Recognition of a mixed polar and hydrophobic surface on an L,D-transpeptidase domain

An exposed surface that mixes charged and hydrophobic groups poses a double problem: a binder must cover the hydrocarbon while compensating every polar group it removes from water. This was the task for a 91-residue helical minibinder directed at an L,D-TPase catalytic domain-containing protein from Nocardioidaceae. All structures were computed, and the effect of each mutation was inferred from prediction rather than measured.

Target sequence: MSGTTSLPPDSGEGRRIVFSEGQQRVWLVDDAGKVVRTYLVSGSLTDNLFEGTYEVFSRSRHAIGIDDSGTMEYFVRFTHGTGGAAIGFHTIPVDDGKPVQTRAELGTPQSHGCIRQARRDAIALWDFAPVGTTVVVTA

Starting binder sequence: DEELERIFALGDNFSDEELEEGLKIVLERIREEDNVEKIIRYIRKFYRILKRKKKKDLLRRMQDGLLEIFREKGDEEMVMVVKDIFANTFQ

A model of the two together, with the target as the first chain:
Amino acid sequence: MSGTTSLPPDSGEGRRIVFSEGQQRVWLVDDAGKVVRTYLVSGSLTDNLFEGTYEVFSRSRHAIGIDDSGTMEYFVRFTHGTGGAAIGFHTIPVDDGKPVQTRAELGTPQSHGCIRQARRDAIALWDFAPVGTTVVVTA
Amino acid sequence: DEELERIFALGDNFSDEELEEGLKIVLERIREEDNVEKIIRYIRKFYRILKRKKKKDLLRRMQDGLLEIFREKGDEEMVMVVKDIFANTFQ
Repeated sequence: MSGTTSLPPDSGEGRRIVFSEGQQRVWLVDDAGKVVRTYLVSGSLTDNLFEGTYEVFSRSRHAIGIDDSGTMEYFVRFTHGTGGAAIGFHTIPVDDGKPVQTRAELGTPQSHGCIRQARRDAIALWDFAPVGTTVVVTA
Repeated sequence: DEELERIFALGDNFSDEELEEGLKIVLERIREEDNVEKIIRYIRKFYRILKRKKKKDLLRRMQDGLLEIFREKGDEEMVMVVKDIFANTFQ
């Protein structure tokens, strides 16, 4: 295993989730500034999630994707896309029993807005991020 | 529930009147149901029928009915689940 998984510069302060669009990676950062977890994810194929600082406003243990695109678990929502659909973190969606991507594809953009995670990482983020948690989106 | 399964199996062939009655039945059954996985299954199955048949008015009524149910129950998680599936339905 090689490569840098360092927290991006200028990614905010304090307890927060950091998502890098360029690296397709999440860091969970505690209130002491320590990275307690980092992992690859799959975000949007399009440029529809702007850099900035957001706040978790809603969570669902179960969810149904836009236009019944699939089901997912551990949905943590922090903003909306250009069409008004919620954007957040969740598991890799399942459609009729079939995952919509493999875990090996995490680390590349795959979605239309949301950030897809391996299940264990989705659970960890859920446990980390009650409503009100800061989310920082970087390049 | 045999009535729901009939609706789900045959709904692609329903008239508008049958779809309206089917919607009422589906919503009432969801109101009575406590199992989230069953609720999600019922929502997905009927949504797909209405979507395939391009029934935007009935999709609007379905959204409104589901929001009413979950707001009455104080189930904010399910309110957001409903908003998720319908977010791009009317655009």

The binder met the target with two helices. From helix 3, Val36, Ile40 and Ile43 covered the target's strand residues His62 and Ile64, while Arg44, Tyr47 and Arg48 faced its acidic loop residues Asp67, Asp68, Asp95 and Asp96. Helix 5, from Glu77 to Asn88, ran past the target's Ser58, Arg77 and Ile66. Each mutant was made from, and compared with, the best binder so far, here called the template.

The mutant E77Q, M80V, T89K was predicted to be a heavy loser for binding. In the template, Glu77 had hydrogen-bonded to the target's Ser60 and Arg61, Met80 had rested against its Ser58 and Arg77, and Thr89 had only grazed its Asp67. The mutant could not be placed reliably, so no single cause could be assigned.

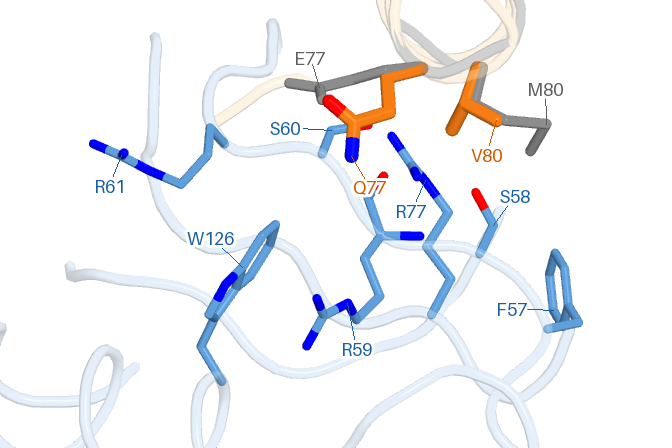
E77Q and M80V overlaid on the template's pose near target Ser58, Ser60 and Arg77, with old side chains gray, new ones orange and target residues blue. The close-ups each come from a single predicted structure, whose polar contacts are dashed; some don't hold up in repeat predictions, and the text doesn't count them.

Once E77A, D84E and A87R were made, the binder was expected to grip far more loosely, and its position was uncertain. Asp84 had formed a salt bridge with the target's Arg77, and Ala87 had fitted against the target's Ile66 and Ala85. A lengthened acid, a bulky cation or the truncation at position 77 could each have disturbed helix 5.

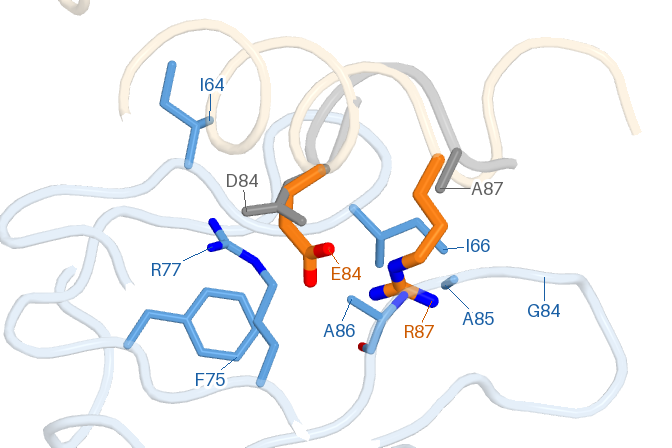
D84E and A87R overlaid on the template's pose near target Ile66, Arg77 and Ala85.

The combination R44K, R48Q, A87W was classed by prediction as strongly affinity-lowering. It altered both binder arginines that paired with the target's Asp68 and Asp95, and put an indole where a methyl group had sufficed. No dependable complex emerged to distinguish these effects.

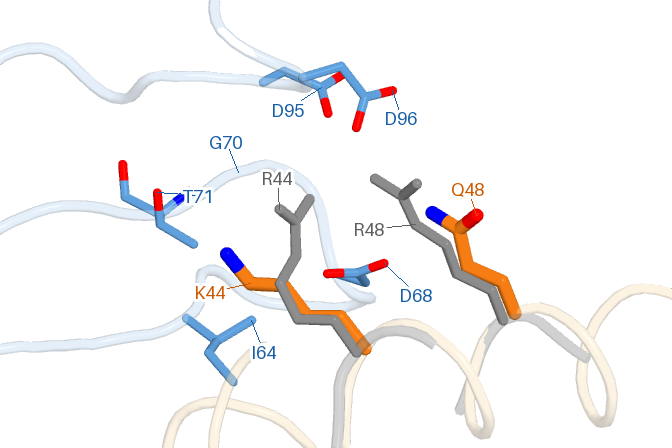
R44K and R48Q overlaid on the template's pose near target Asp68, Asp95 and Asp96.

For M80E with N88H, predicted affinity was higher than the template's. Glu80 kept methionine's contacts and added a hydrogen bond to the target's Ser58, with the target's Arg77 nearby to favor an anion. His88 stayed against the target's Ile66 and also reached its Ala85 and the backbone of its Thr82. Either mutation could have contributed, and both were carried forward.

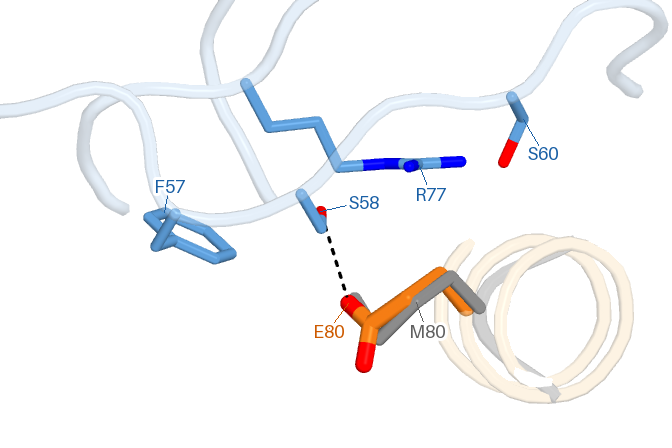
M80E beside target Ser58 and Arg77.

When V36I and I40V were introduced, the modelled complex was weaker. Ile36 touched the target's His62 as valine had, but Val40 lost that residue and kept only the target's Ile64. The shorter branch apparently covered the strand less completely.

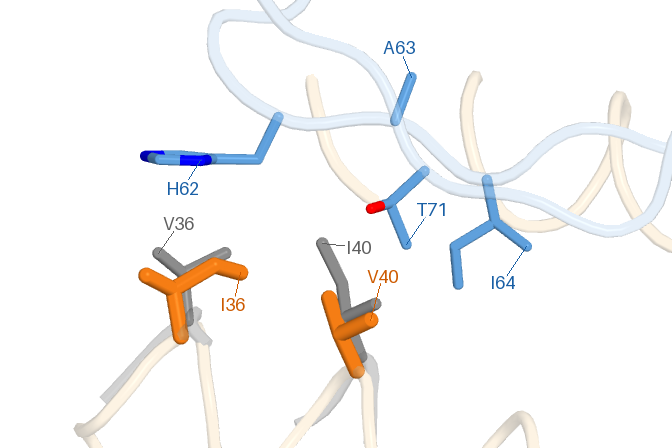
I40V and V36I beside target His62 and Ile64.

The pair V36A, E80M counted as a loss for predicted binding. Ala36 scarcely reached the target's His62, and Met80 lay against the target's Arg77 without the bond to its Ser58. Both helices thus gave up contact, and either loss may have mattered.

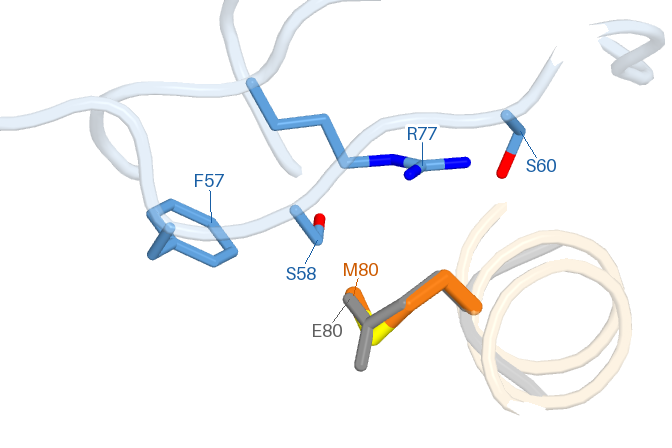
E80M beside target Ser58 and Arg77.

With E37K, Y47F and I85L, the binder was expected to hold the target far more tightly. Position 37 remained at the fringe of the target's His62. Phe47 lay against the target's Asp67 and Asp68, where the template's tyrosine had met only Asp68. Leu85 exchanged contact with the target's Ile64 for the same two aspartates and made a backbone hydrogen bond with Asp67. A better fit to this loop was a plausible cause, although the starting design had shown similar contacts and no mutation was isolated. This mutant became the template.

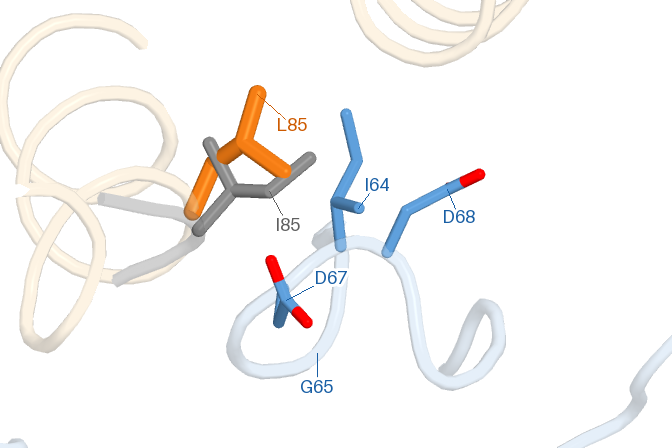
I85L beside target Ile64, Asp67 and Asp68.

The mutant K37Q, I40V, D84S was predicted to be severely affinity-lowering. Gln37 found a hydrogen bond to the target's Glu73, but Val40 lost the target's His62 and neutral Ser84 could not maintain the salt bridge to its Arg77. The binder shifted, separating Arg44 from the target's Asp68, and new ion pairs with the target's Asp96 evidently did not compensate.

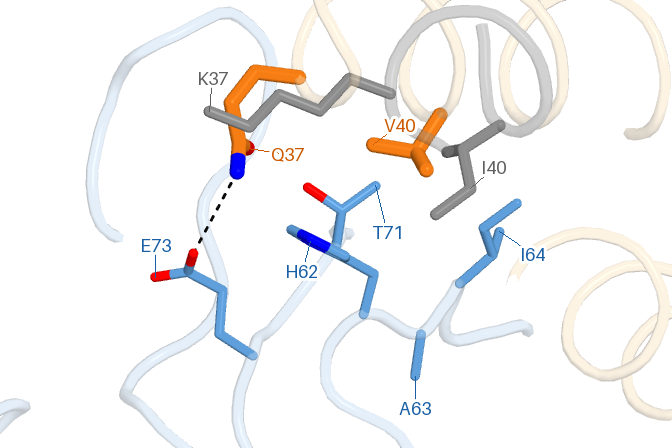
I40V and K37Q beside target His62, Ile64 and Glu73.

For R44M with R48Q, computed affinity fell far below the template's. Arg44 had served two purposes, laying its chain over the target's Ile64 and Thr71 while its charged tip paired with Asp68 and Asp95. Methionine preserved only hydrocarbon contact, with the target's Ile64 and Gly70. Gln48 made no persistent contact, and Phe47 left the acidic loop, suggesting that the cations had held that loop against helix 3.

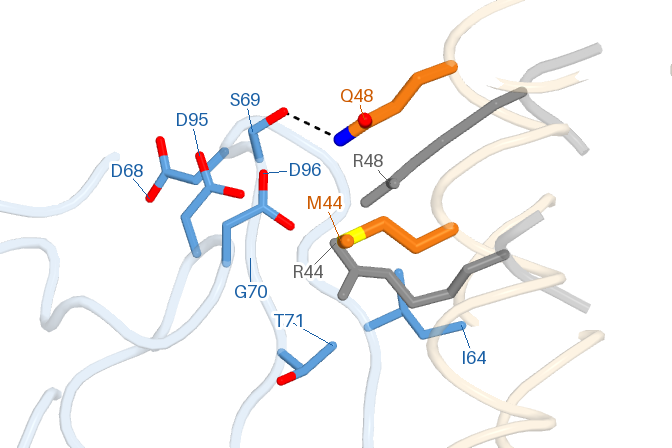
R44M and R48Q near target Ile64, Asp68 and Asp95.

When K37R, R44I and D84E were introduced, the predicted complex was much weaker. Arg37 paired with the target's Glu73 but approached the like charge of its Arg119, and Glu84 retained the salt bridge to its Arg77. Ile44 covered the target's Ile64, Gly70 and Thr71 but could bind neither aspartate. The binder's Phe47 and Lys51 both lost the target's Asp67, again pointing to the acidic loop.

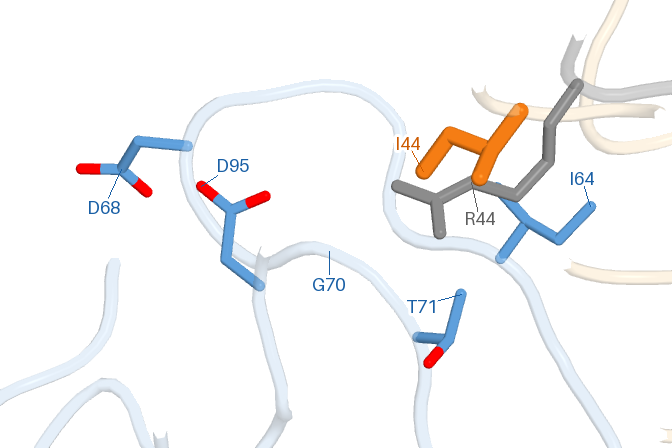
R44I near target Ile64, Asp68 and Thr71.

The pair R48S, L85S ranked as a major loss for predicted binding, with no trustworthy placement. The template's Arg48 had paired with the target's Asp68, while Leu85 had covered its Asp67 and Asp68. Two serines presumably supplied too little charge and bulk to hold that loop from either helix.

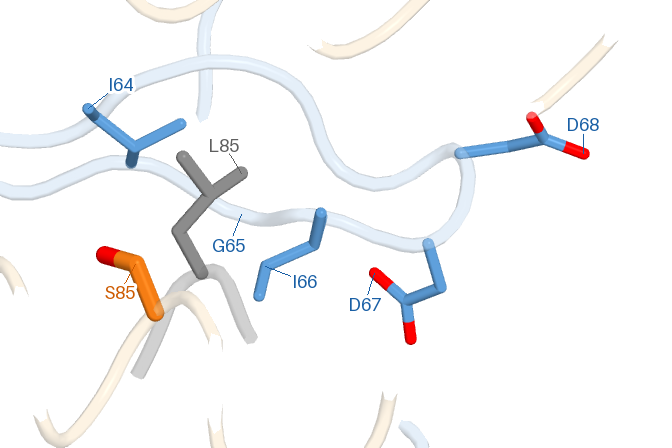
L85S overlaid on the template's pose near target Ile64, Asp67 and Asp68.

Once R44E and A87L were made, the modelled grip was far looser. Leu87 added contact with the target's Gly84, and Glu44 hydrogen-bonded to the backbone of its Gly70. However, the reversed charge now stood near the target's Asp95, where repulsion would be expected, and the binder's Arg48 lost its salt bridge to the target's Asp68.

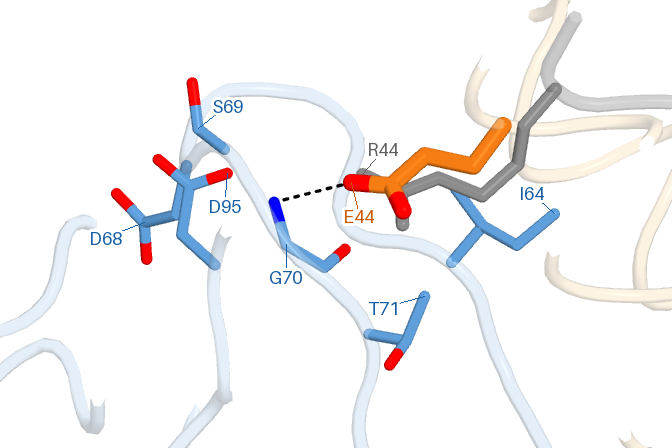
R44E near target Asp68, Gly70 and Asp95.

The combination R41Y, E80M was classed as affinity-lowering in the prediction. Neither residue at position 41 touched the target consistently, and Met80 met the target's Ser58 and Arg77 just as this template's glutamate had. The contacts did not explain the decline, though a lost attraction to that arginine would fit both E80M mutants.

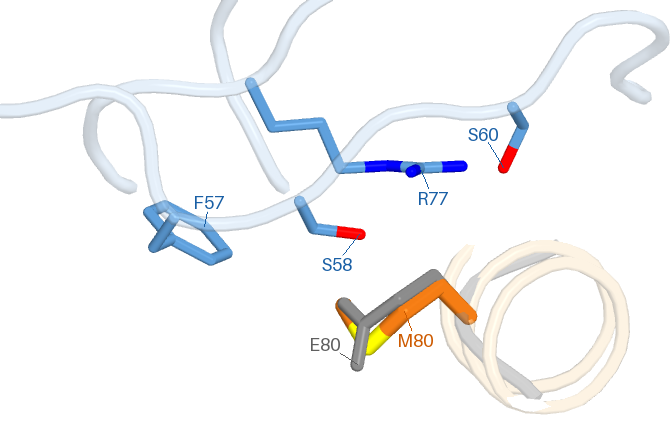
E80M near target Phe57, Ser58 and Arg77.

For I40V with D84P, expected affinity was far lower, and the binding geometry was unresolved. Ile40 had spanned the target's His62 and Ile64, and Asp84 had paired with its Arg77. Besides removing the charge, proline lacks the amide hydrogen a helix needs and may have distorted helix 5.

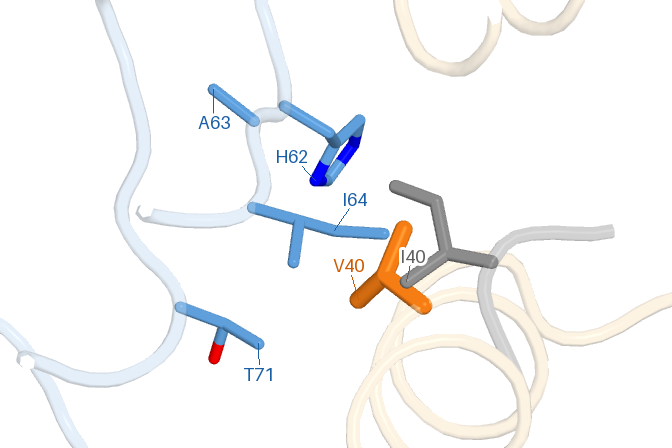
I40V overlaid on the template's pose near target His62 and Ile64.

When R48N and D84E were introduced, the computed complex was much weaker. Asn48 reduced the salt bridge with the target's Asp68 to a hydrogen bond, while Glu84 only brushed the target's Arg77. The binder's Arg44 also lost packing against the target's Asp68 and Thr71. Chemically similar groups seemed unable to reproduce the original ion pairs here.

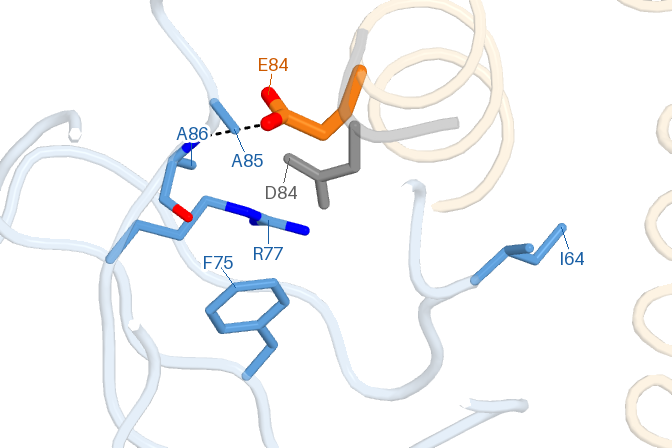
D84E near target Phe75, Arg77 and Ala86.

The mutant R44Y, D84E was judged a heavy loser for predicted binding. Glu84 kept its salt bridge this time, and Tyr44 made extensive contact, including hydrogen bonds to the target's Asp95 and Gly70 backbone. Yet nothing at position 44 held the target's Asp68, and Phe47 and Lys51 disengaged from that loop. Contact elsewhere appeared a poor substitute for arginine's charge and reach.

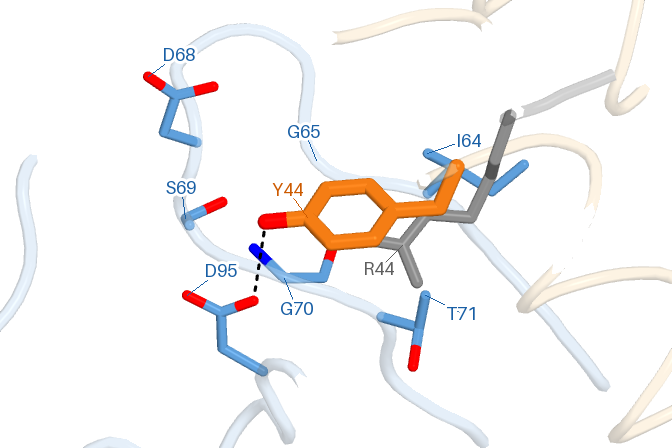
R44Y near target Asp68, Gly70 and Asp95.

With R48Y and L85N, the binder was predicted to grip far more loosely. Tyr48 leaned on the target's Asp67 instead of pairing with its Asp68. Asn85 bonded to the backbone of the target's Ile64, giving up leucine's loop contacts. The whole binder moved, and even the distant backbone bond from Glu77 to the target's Ser60 was lost.

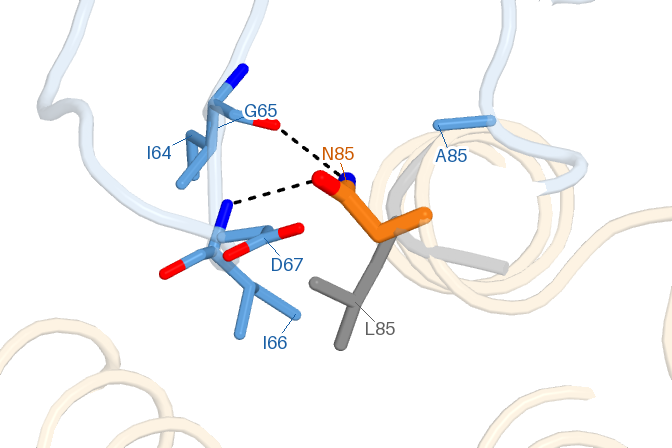
L85N near target Ile64, Ile66 and Asp67, with the template overlaid on the mutant's pose.

The pair E18Q, R48K was predicted to be affinity-enhancing. Lys48 preserved arginine's packing and salt bridge with the target's Asp68, showing that another long cation could serve. Position 18, on helix 2, lay outside the interface before and after. The contacts therefore offered no explanation for the gain, but both mutations were retained.

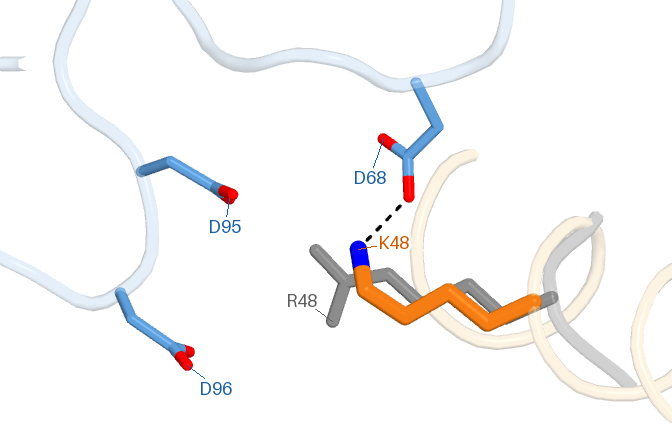
R48K near target Asp68, Asp95 and Asp96.

For K37H, V81Y and A87I, modelled affinity was far below the template's, and no convincing complex formed. Lys37 had been peripheral, but Val81 had nestled against the target's Ala63 and Ile64, and Ala87 against its Ile66 and Ala85. Enlarging both small residues may have prevented helix 5 from seating.

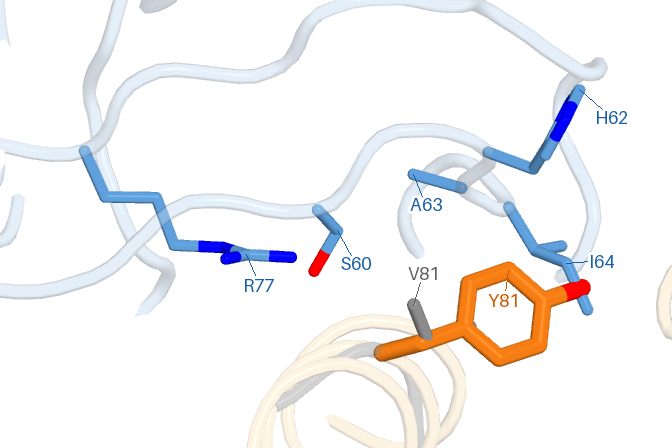
V81Y overlaid on the template's pose near target His62, Ala63 and Ile64.

The best design overall carried E18Q, E37K, Y47F, R48K, M80E, I85L and N88H. Its interface was modelled with confidence, and it was predicted to bind far better than the starting design.

Final binder sequence: DEELERIFALGDNFSDEQLEEGLKIVLERIREEDNVKKIIRYIRKFFKILKRKKKKDLLRRMQDGLLEIFREKGDEEMVEVVKDLFAHTFQ

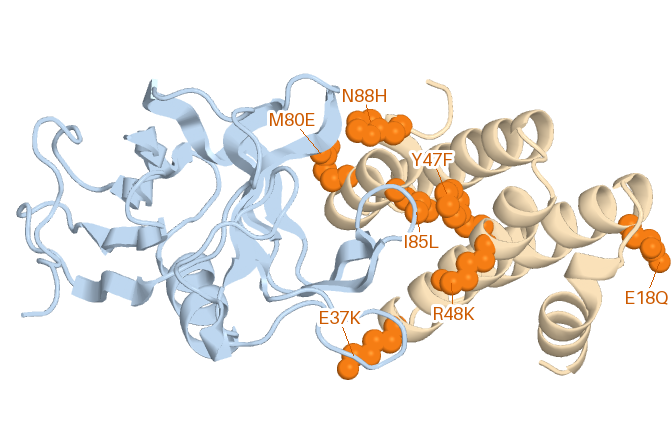
The whole final complex, with the target pale blue, the binder pale orange and the side chains that differ from the start as orange spheres.

The predictions favored a hydrophobic center with complementary charges on either side. Binder Val36, Ile40, Ile43 and Val81 covered the target's strand from His62 to Ile64. The target's acidic loops were best met by Arg44, a long cation at position 48 and Lys51, with Phe47 and Leu85 lying against Asp67 and Asp68. On the other side, binder Glu80 and Asp84 suited the target's Ser58 and Arg77, while Glu77 and His88 bonded to target backbone and small Ala87 fitted beside the target's Ile66.

Since the mutations came in groups, the cautions were inferences from recurring patterns. The predictions disfavored every mutant that replaced Arg44 or Asp84, removed the charge at position 48, shortened Ile40, made position 85 polar or enlarged Ala87, as well as the one that enlarged Val81. Above all, they favored keeping hold of the target's Asp67 and Asp68, for which new contacts at the rim never appeared to compensate.